# Nanobody mutants against a Bradyrhizobium DUF892 family protein

Target sequence: MKDLQKHLKKLRTDAAECKLISDLATDLEKRELFARLTDHLSVLASEVERAISAKVSQHGDGAIKTVARCSRIGSGFTTAALM

Starting nanobody (numbered sequentially): QVQLQESGGGLVQAGGSLRLSCAASGYTSSILGLGWYRQAPGKEREFVAAILSERTIYYADSVKGRFTISRDNAKNTVYLQMNSLKPEDTAVYYCAAIAYSYYLRQYWGQGTQVTVSS

Folding the sequences together gives this model.
Amino acid sequence: MKDLQKHLKKLRTDAAECKLISDLATDLEKRELFARLTDHLSVLASEVERAISAKVSQHGDGAIKTVARCSRIGSGFTTAALM
Amino acid sequence: QVQLQESGGGLVQAGGSLRLSCAASGYTSSILGLGWYRQAPGKEREFVAAILSERTIYYADSVKGRFTISRDNAKNTVYLQMNSLKPEDTAVYYCAAIAYSYYLRQYWGQGTQVTVSS
């Protein structure tokens, strides 16, 4: 839990930094690159936040835990683990 | 919600100095960075300076060496010390906060006018 919270904080901070780098950039390629990085980091932060929320609620809703053991259509990803 | 209130704008002669302040209130624990943007008449809003919660500081090239951003964490206040002001610094200066609760968001103050006469 504390490790995920620390990771979440870092992702959010990195997203904010990329936003500022994009805003200050005068080169179009650099501006667009850092805008894309901001978006990607924001998506990752959202995924970590959902994982934290799932862990908090897992005690009260055990049916959702351990999706890593469940088959998932079309995915070898940990996406199945977050269900 | 984050609210931002700027102060310290005004009229100053070229070569003069001003210090802008921006006090943040509301859900300030979500703030990751505070900064300043400006918009001159007929131009797009442009980045001036920002300070992140992690003490990372950025300046636009046009203000480096003349402007200094700082923050008082106890007061949730960011400052912009503007020295060696030029007529091209004339603009409305907006305080901005980058915050994260569910999404990365940017909050804006109402702006404060800075006018530098030649």
């Amino acid at each position: 839990m504390k490790d995920l919270q620390k990771h979440l904080k870092k992702l959010r901070t990195d997203a904010a930094e990329c936003k500022l780098i994009s805003d200050l950039a005068t080169d179009l390629e650099k501006r667009e690159l850092f805008a894309r990085l901001t978006d990607h980091l924001s998506v990752l932060a959202s995924e970590v936040e959902r994982a934290i929320s799932a862990k908090v609620s897992q005690h009260g809703d055990g049916a959702i835990k351990t999706v890593a053991r469940c088959s998932r259509i079309g995915s070898g990803f940990t996406t199945a683990a977050l269900m | 919600q984050v609210q931002l209130q700027e102060s310290g704008g005004g009229l100053v002669q070229a070569g003069g100095s001003l210090r802008l302040s921006c006090a943040a209130s509301g859900y300030t624990s979500s703030i990751l960075g505070l900064g300043w943007y400006r918009q001159a008449p007929g131009k797009e809003r442009e980045f001036v300076a920002a300070i992140l919660s992690e003490r990372t500081i950025y300046y636009a090239d046009s203000v480096k060496g003349r402007f200094t951003i700082s923050r008082d964490n106890a007061k949730n206040t960011v400052y912009l010390q503007m020295n060696s002001l030029k007529p091209e610094d004339t603009a409305v200066y907006y305080c901005a906060a980058i915050a994260y609760s569910y999404y990365l968001r940017q909050y804006w103050g109402q702006g404060t006018q800075v006018t530098v006469s030649s």

All structures and binding effects here are computed predictions, not measurements.

## 1. Y58H/A99V

The binder's CDR2 Tyr58 hydrogen-bonds to target Glu17 and lies against Leu20, Ile21 and Leu24, while CDR3 Ala99 has no lasting contact. What does this mutant do?

Result: It ranks worse than the start, which remains the working design. No reliable pose emerges, so neither change can be singled out.

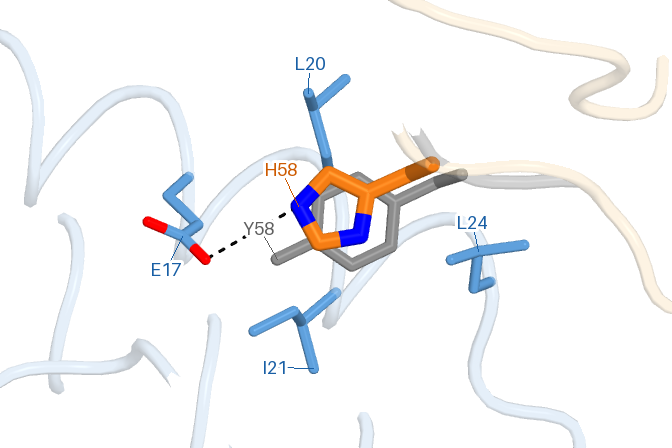
Y58H near target Glu17, Leu20, Ile21 and Leu24, with old side chains gray, new ones orange and target residues blue, as in all close-ups. The close-ups each come from a single predicted structure, whose polar contacts are dashed; the text follows the consensus of the predictions, so the two can differ.

## 2. Y58H/Y100W

Binder Tyr58 bonds to target Glu17, and CDR3 Tyr100 touches target Arg12 and bonds to the Ser42 backbone. How do histidine and tryptophan fare?

Result: The modelled interaction gets stronger, and this becomes the working design. His58 keeps the bond. Trp100 covers target Arg12, Ser42 and Ala45 and hydrogen-bonds to Glu49, while the binder's Tyr102 backbone bonds to target Ser46. The broad indole probably bridges these helical surfaces well.

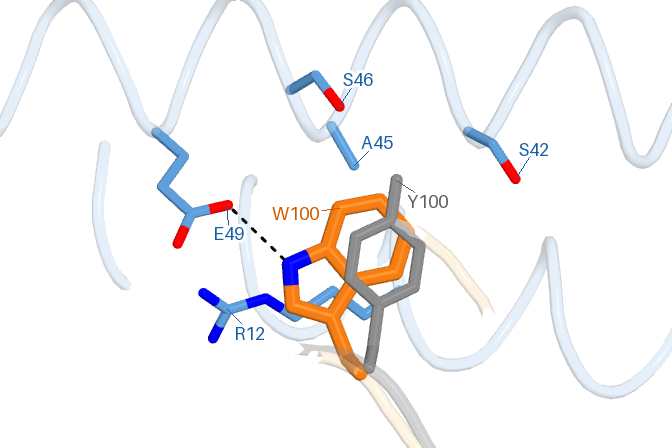
Y100W with target Arg12, Ser42, Ala45, Ser46 and Glu49.

## 3. I98R/W100G/Y103R

In CDR3, Ile98 rests on target Ala16 and Leu20, Trp100 reaches from target Arg12 to Glu49, and Tyr103 has no stable contact. What follows?

Result: The mutant ranks far worse and is dropped. Its pose is uncertain, but removing the indole and putting a charge on a nonpolar patch are both plausible costs.

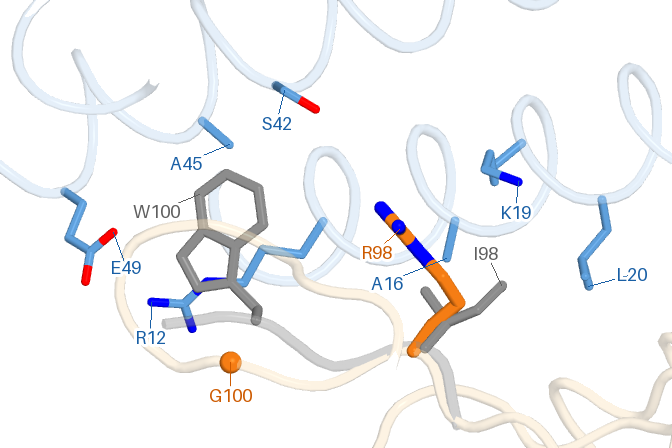
W100G/I98R overlaid near target Arg12, Ala16, Leu20 and Glu49.

## 4. L52I/I98R/L104I

CDR2 Leu52 touches target Ala16, Glu17 and Leu20. CDR3 Ile98 meets target Ala16 and Leu20, and Leu104 meets target Ala15 and Ala16. How does this combination rank?

Result: Binding is predicted to weaken sharply, so the working design stays. Ile104 keeps its contacts, but Ile52 retains only target Leu20. Arg98 forms a salt bridge with target Asp23 yet sits near the like-charged Lys19, and framework Tyr37 loses its bond to Asp23. The new bridge may not repay these costs.

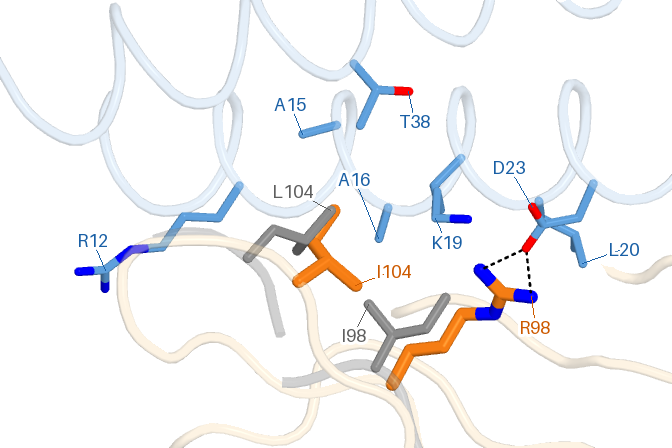
L104I/I98R with target Ala15, Ala16, Lys19, Leu20 and Asp23.

## 5. L52Q/L104E

Binder Leu52 and Leu104 both rest on the target helix around Ala16. What happens with polar replacements?

Result: The mutant ranks much worse, lacks a dependable pose and is discarded. An amide and a carboxylate probably suit this largely nonpolar patch poorly.

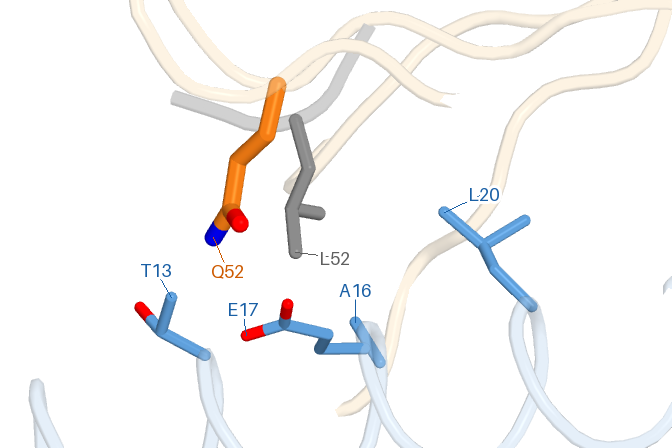
L52Q overlaid near target Thr13, Ala16, Glu17 and Leu20.

## 6. Y103V/Q106N

In CDR3, Tyr103 has no regular partner, and Gln106 hydrogen-bonds to target Lys19. What do smaller side chains do?

Result: They are expected to hurt considerably and are not kept. Val103 also finds no partner, and Asn106, perhaps too short, only grazes target Lys19. The contacts hardly explain so large a drop.

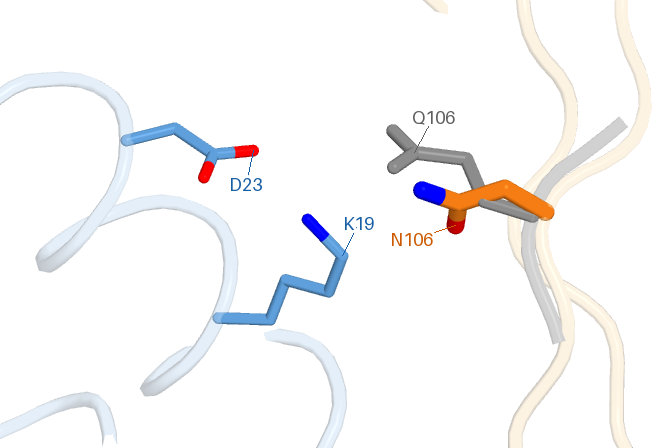
Q106N with target Lys19 and Asp23.

## 7. A50L/H58L/W100Y

CDR2 Ala50 touches target Leu20, His58 bonds to target Glu17, and Trp100 bonds to target Glu49. How does the binder respond?

Result: It ranks far worse, leaving the working design in place. No convincing pose is found. Leu58 cannot hydrogen-bond through its side chain and Leu50 may crowd the interface, but the cause is unresolved.

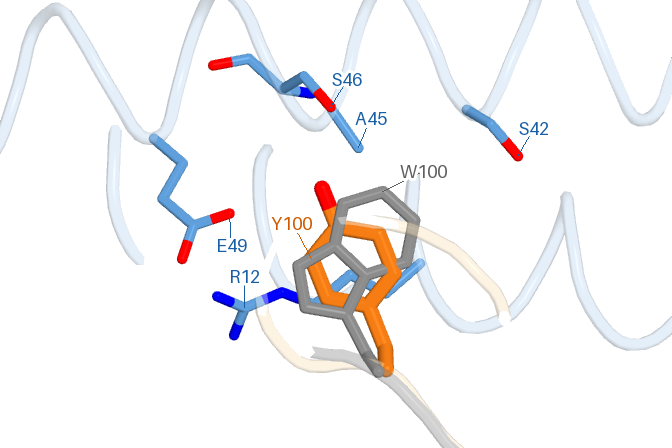
W100Y overlaid near target Arg12, Ser42, Ala45 and Glu49.

## 8. L52I/Y59W

In CDR2, Leu52 lies on target Ala16, Glu17 and Leu20, while Tyr59 brushes target Leu24. What is the effect?

Result: The modelled interaction gets much weaker, and the mutant is set aside. Ile52 merely skims target Thr13 and Trp59 makes no lasting contact, although framework Phe47 gains target Leu20. Isoleucine's branch near the backbone may fit less well than leucine.

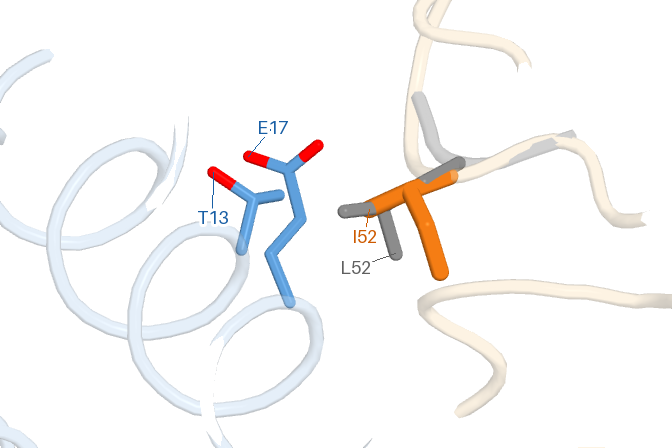
L52I with target Thr13 and Glu17.

## 9. E54N/T56R/I98L

In CDR2, Glu54 has no stable contact and Thr56 grazes target Glu17. CDR3 Ile98 sits on target Ala16 and Leu20. Where does this mutant rank?

Result: It ranks better and becomes the working design. Asn54 meets target Thr13, Arg56 forms a salt bridge with target Glu17, and Leu98 adds target Lys19. Binder Phe47 and His58 gain target Leu20 and Ile21, respectively. Charge pairing and closer packing may both contribute.

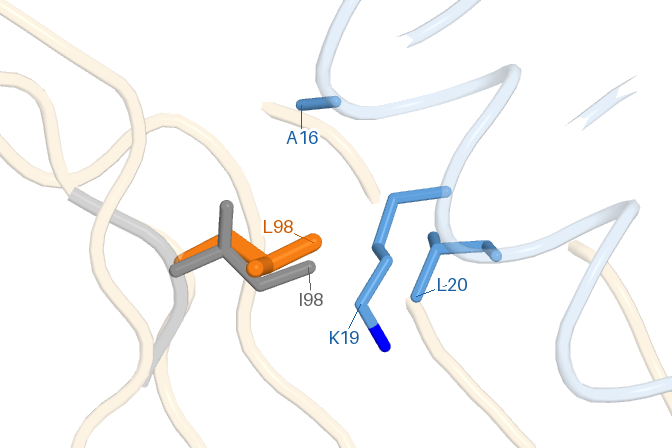
I98L with target Ala16, Lys19 and Leu20.

## 10. H58K/W100N/Y102H

Binder His58 bonds to target Glu17, Trp100 to target Glu49, and the backbone of CDR3 Tyr102 to target Ser46. What comes of replacing them?

Result: Predicted binding diminishes greatly, and the changes are dropped. The pose is unreliable, though asparagine probably cannot cover the surface that tryptophan does.

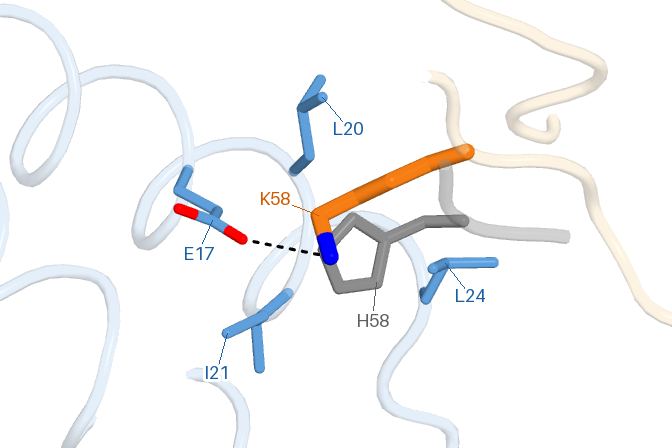
H58K with target Glu17, Leu20, Ile21 and Leu24.

## 11. G33A/R105N

Neither CDR1 Gly33 nor CDR3 Arg105 touches the target consistently. What does changing them do?

Result: The pair is predicted to boost binding and enters the working design. Ala33 just brushes target Leu20, and Asn105 has no steady partner. Binder Tyr103 gains a hydrogen bond to the target's Asp39 backbone, so the benefit may come indirectly through loop shape.

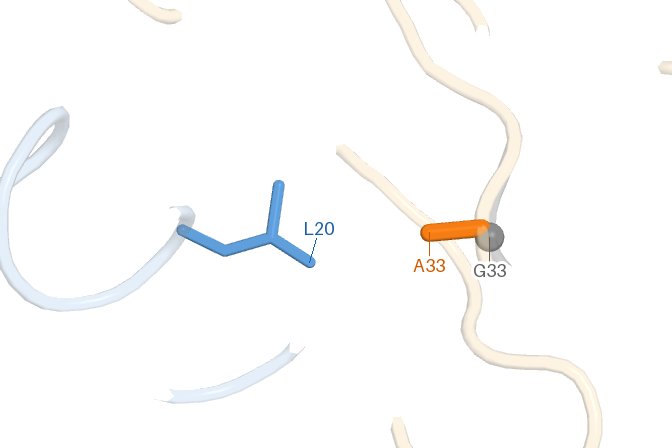
G33A with target Leu20.

## 12. L98V/L104P

Binder Leu98 covers target Ala16, Lys19 and Leu20, and Leu104 covers target Ala15 and Ala16. How do valine and proline compare?

Result: The mutant ranks worse and is not kept. Val98 reaches only target Ala16, while Pro104 adds target Thr38. Binder Tyr103 trades its bond to the target's Asp39 backbone for other contacts with Asp39 and Thr38, and bonds to target Glu49 and Ser46 vanish. Shorter reach and a shifted CDR3 are plausible causes.

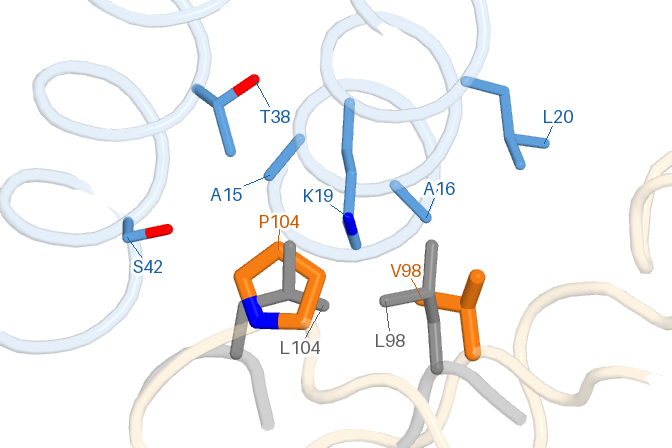
L104P/L98V with target Ala15, Ala16, Lys19, Leu20 and Thr38.

## 13. L52Y/Y103R

Binder Leu52 touches target Ala16, Glu17 and Leu20. Tyr103 now lies on target Ser42 and Val43 and bonds to the Asp39 backbone. What do these changes bring?

Result: They are expected to hurt badly, so the working design stands. Tyr52 keeps the same partners, but binder His58 loses packing against target Glu17 and Leu24, possibly through crowding. Arg103 only skims target Ser46.

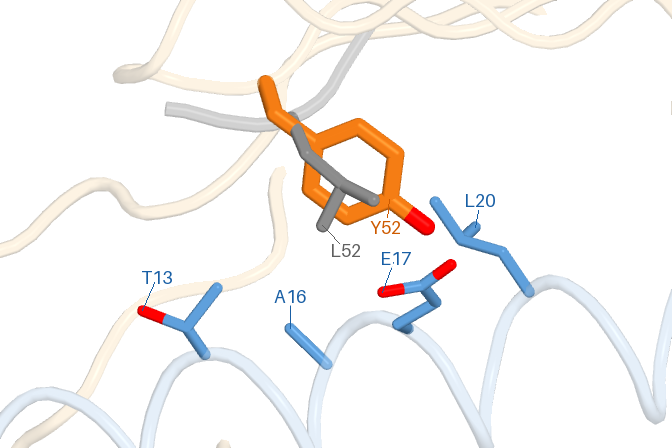
L52Y with target Thr13, Ala16, Glu17 and Leu20.

## 14. H58K/L104F

Binder His58 bonds to target Glu17 and touches Ile21 and Leu24, while Leu104 sits on target Ala15 and Ala16. How do lysine and phenylalanine fare?

Result: The mutant ranks far worse and is discarded. Lys58 forms a salt bridge with target Glu17 but leaves Leu24, and Phe104 adds target Lys19 and Thr38. Although Trp100 gains target Ser46, binder Phe47 loses target Leu20 and Tyr103 loses target Asp39 and Ser42. The new side chains may displace their neighbors.

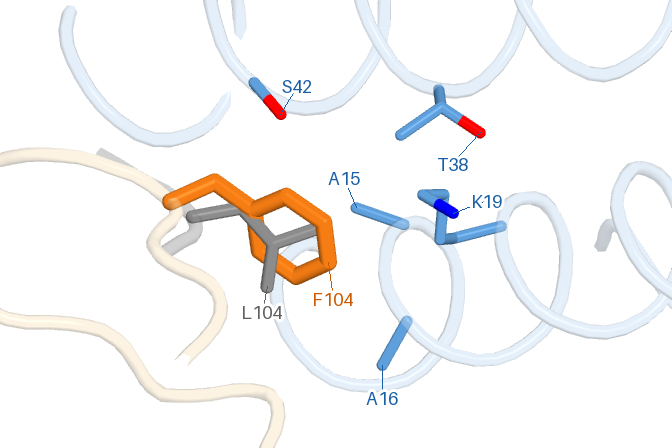
L104F with target Ala15, Ala16, Lys19, Thr38 and Ser42.

## 15. Y102V/Y103D

The binder's Tyr102 backbone bonds to target Ser46, and Tyr103 meets target Asp39, Ser42 and Val43. What happens without these rings?

Result: The ranking is about the same, and the working design is retained. Val102 scarcely reaches target Ser46 and Asp103 has no stable contact, suggesting that these interactions are dispensable.

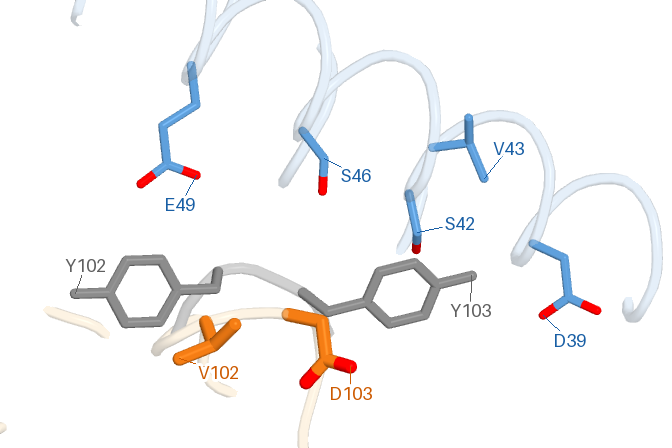
Y103D/Y102V with target Asp39, Ser42, Val43, Ser46 and Glu49.

## 16. N54Q/L104M/Q106Y

Binder Asn54 touches target Thr13, Leu104 rests on target Ala15 and Ala16, and Gln106 now only grazes target Lys19 and Asp23. What do these replacements do?

Result: The modelled interaction gets weaker, and the mutant is dropped. Gln54 loses its contact and Met104 keeps both alanines. Tyr106 lies on target Lys19 and bonds to Asp23, and binder Arg56 gains a salt bridge to target Asp14. CDR3's bonds to target Glu49, Ser46 and Asp39 disappear, perhaps outweighing those gains.

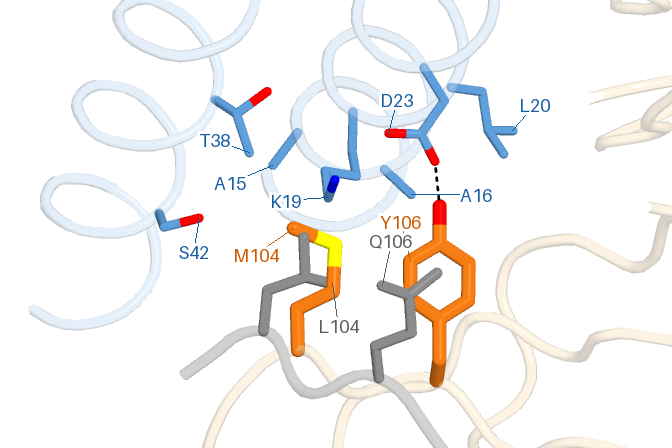
L104M/Q106Y with target Ala15, Ala16, Lys19 and Asp23.

## What this target wants

The best design carries G33A/E54N/T56R/Y58H/I98L/Y100W/R105N and ranks far better than the start, with a confidently predicted interface.

Final sequence: QVQLQESGGGLVQAGGSLRLSCAASGYTSSILALGWYRQAPGKEREFVAAILSNRRIHYADSVKGRFTISRDNAKNTVYLQMNSLKPEDTAVYYCAALAWSYYLNQYWGQGTQVTVSS

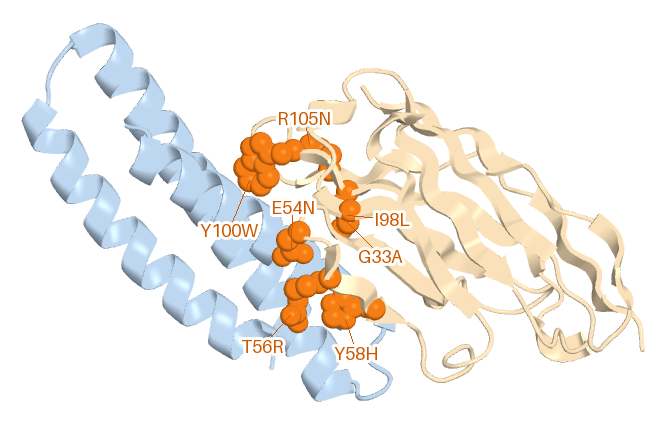
The final complex, target pale blue and binder pale orange, with side chains that differ from the start as orange spheres.

The predictions favor nonpolar cover for the target's Ala15, Ala16, Leu20 and Leu24, supplied by binder Leu32, Phe47, Ala50, Leu52, Leu98 and Leu104. Around that core they favor polar partners for the target's acids: binder Arg56 and His58 for Glu17, and Tyr37 for Asp23. Binder Trp100 offers a broad ring that links target Arg12 to Ser42, Ala45 and Glu49. Contacts from binder positions 102 and 103 appear less essential.

The predictions argue against replacing binder Leu52 or Leu104, putting arginine or valine at 98, shrinking Trp100, or using lysine or leucine at 58. Every mutant combines changes, so these single-position preferences remain inferences.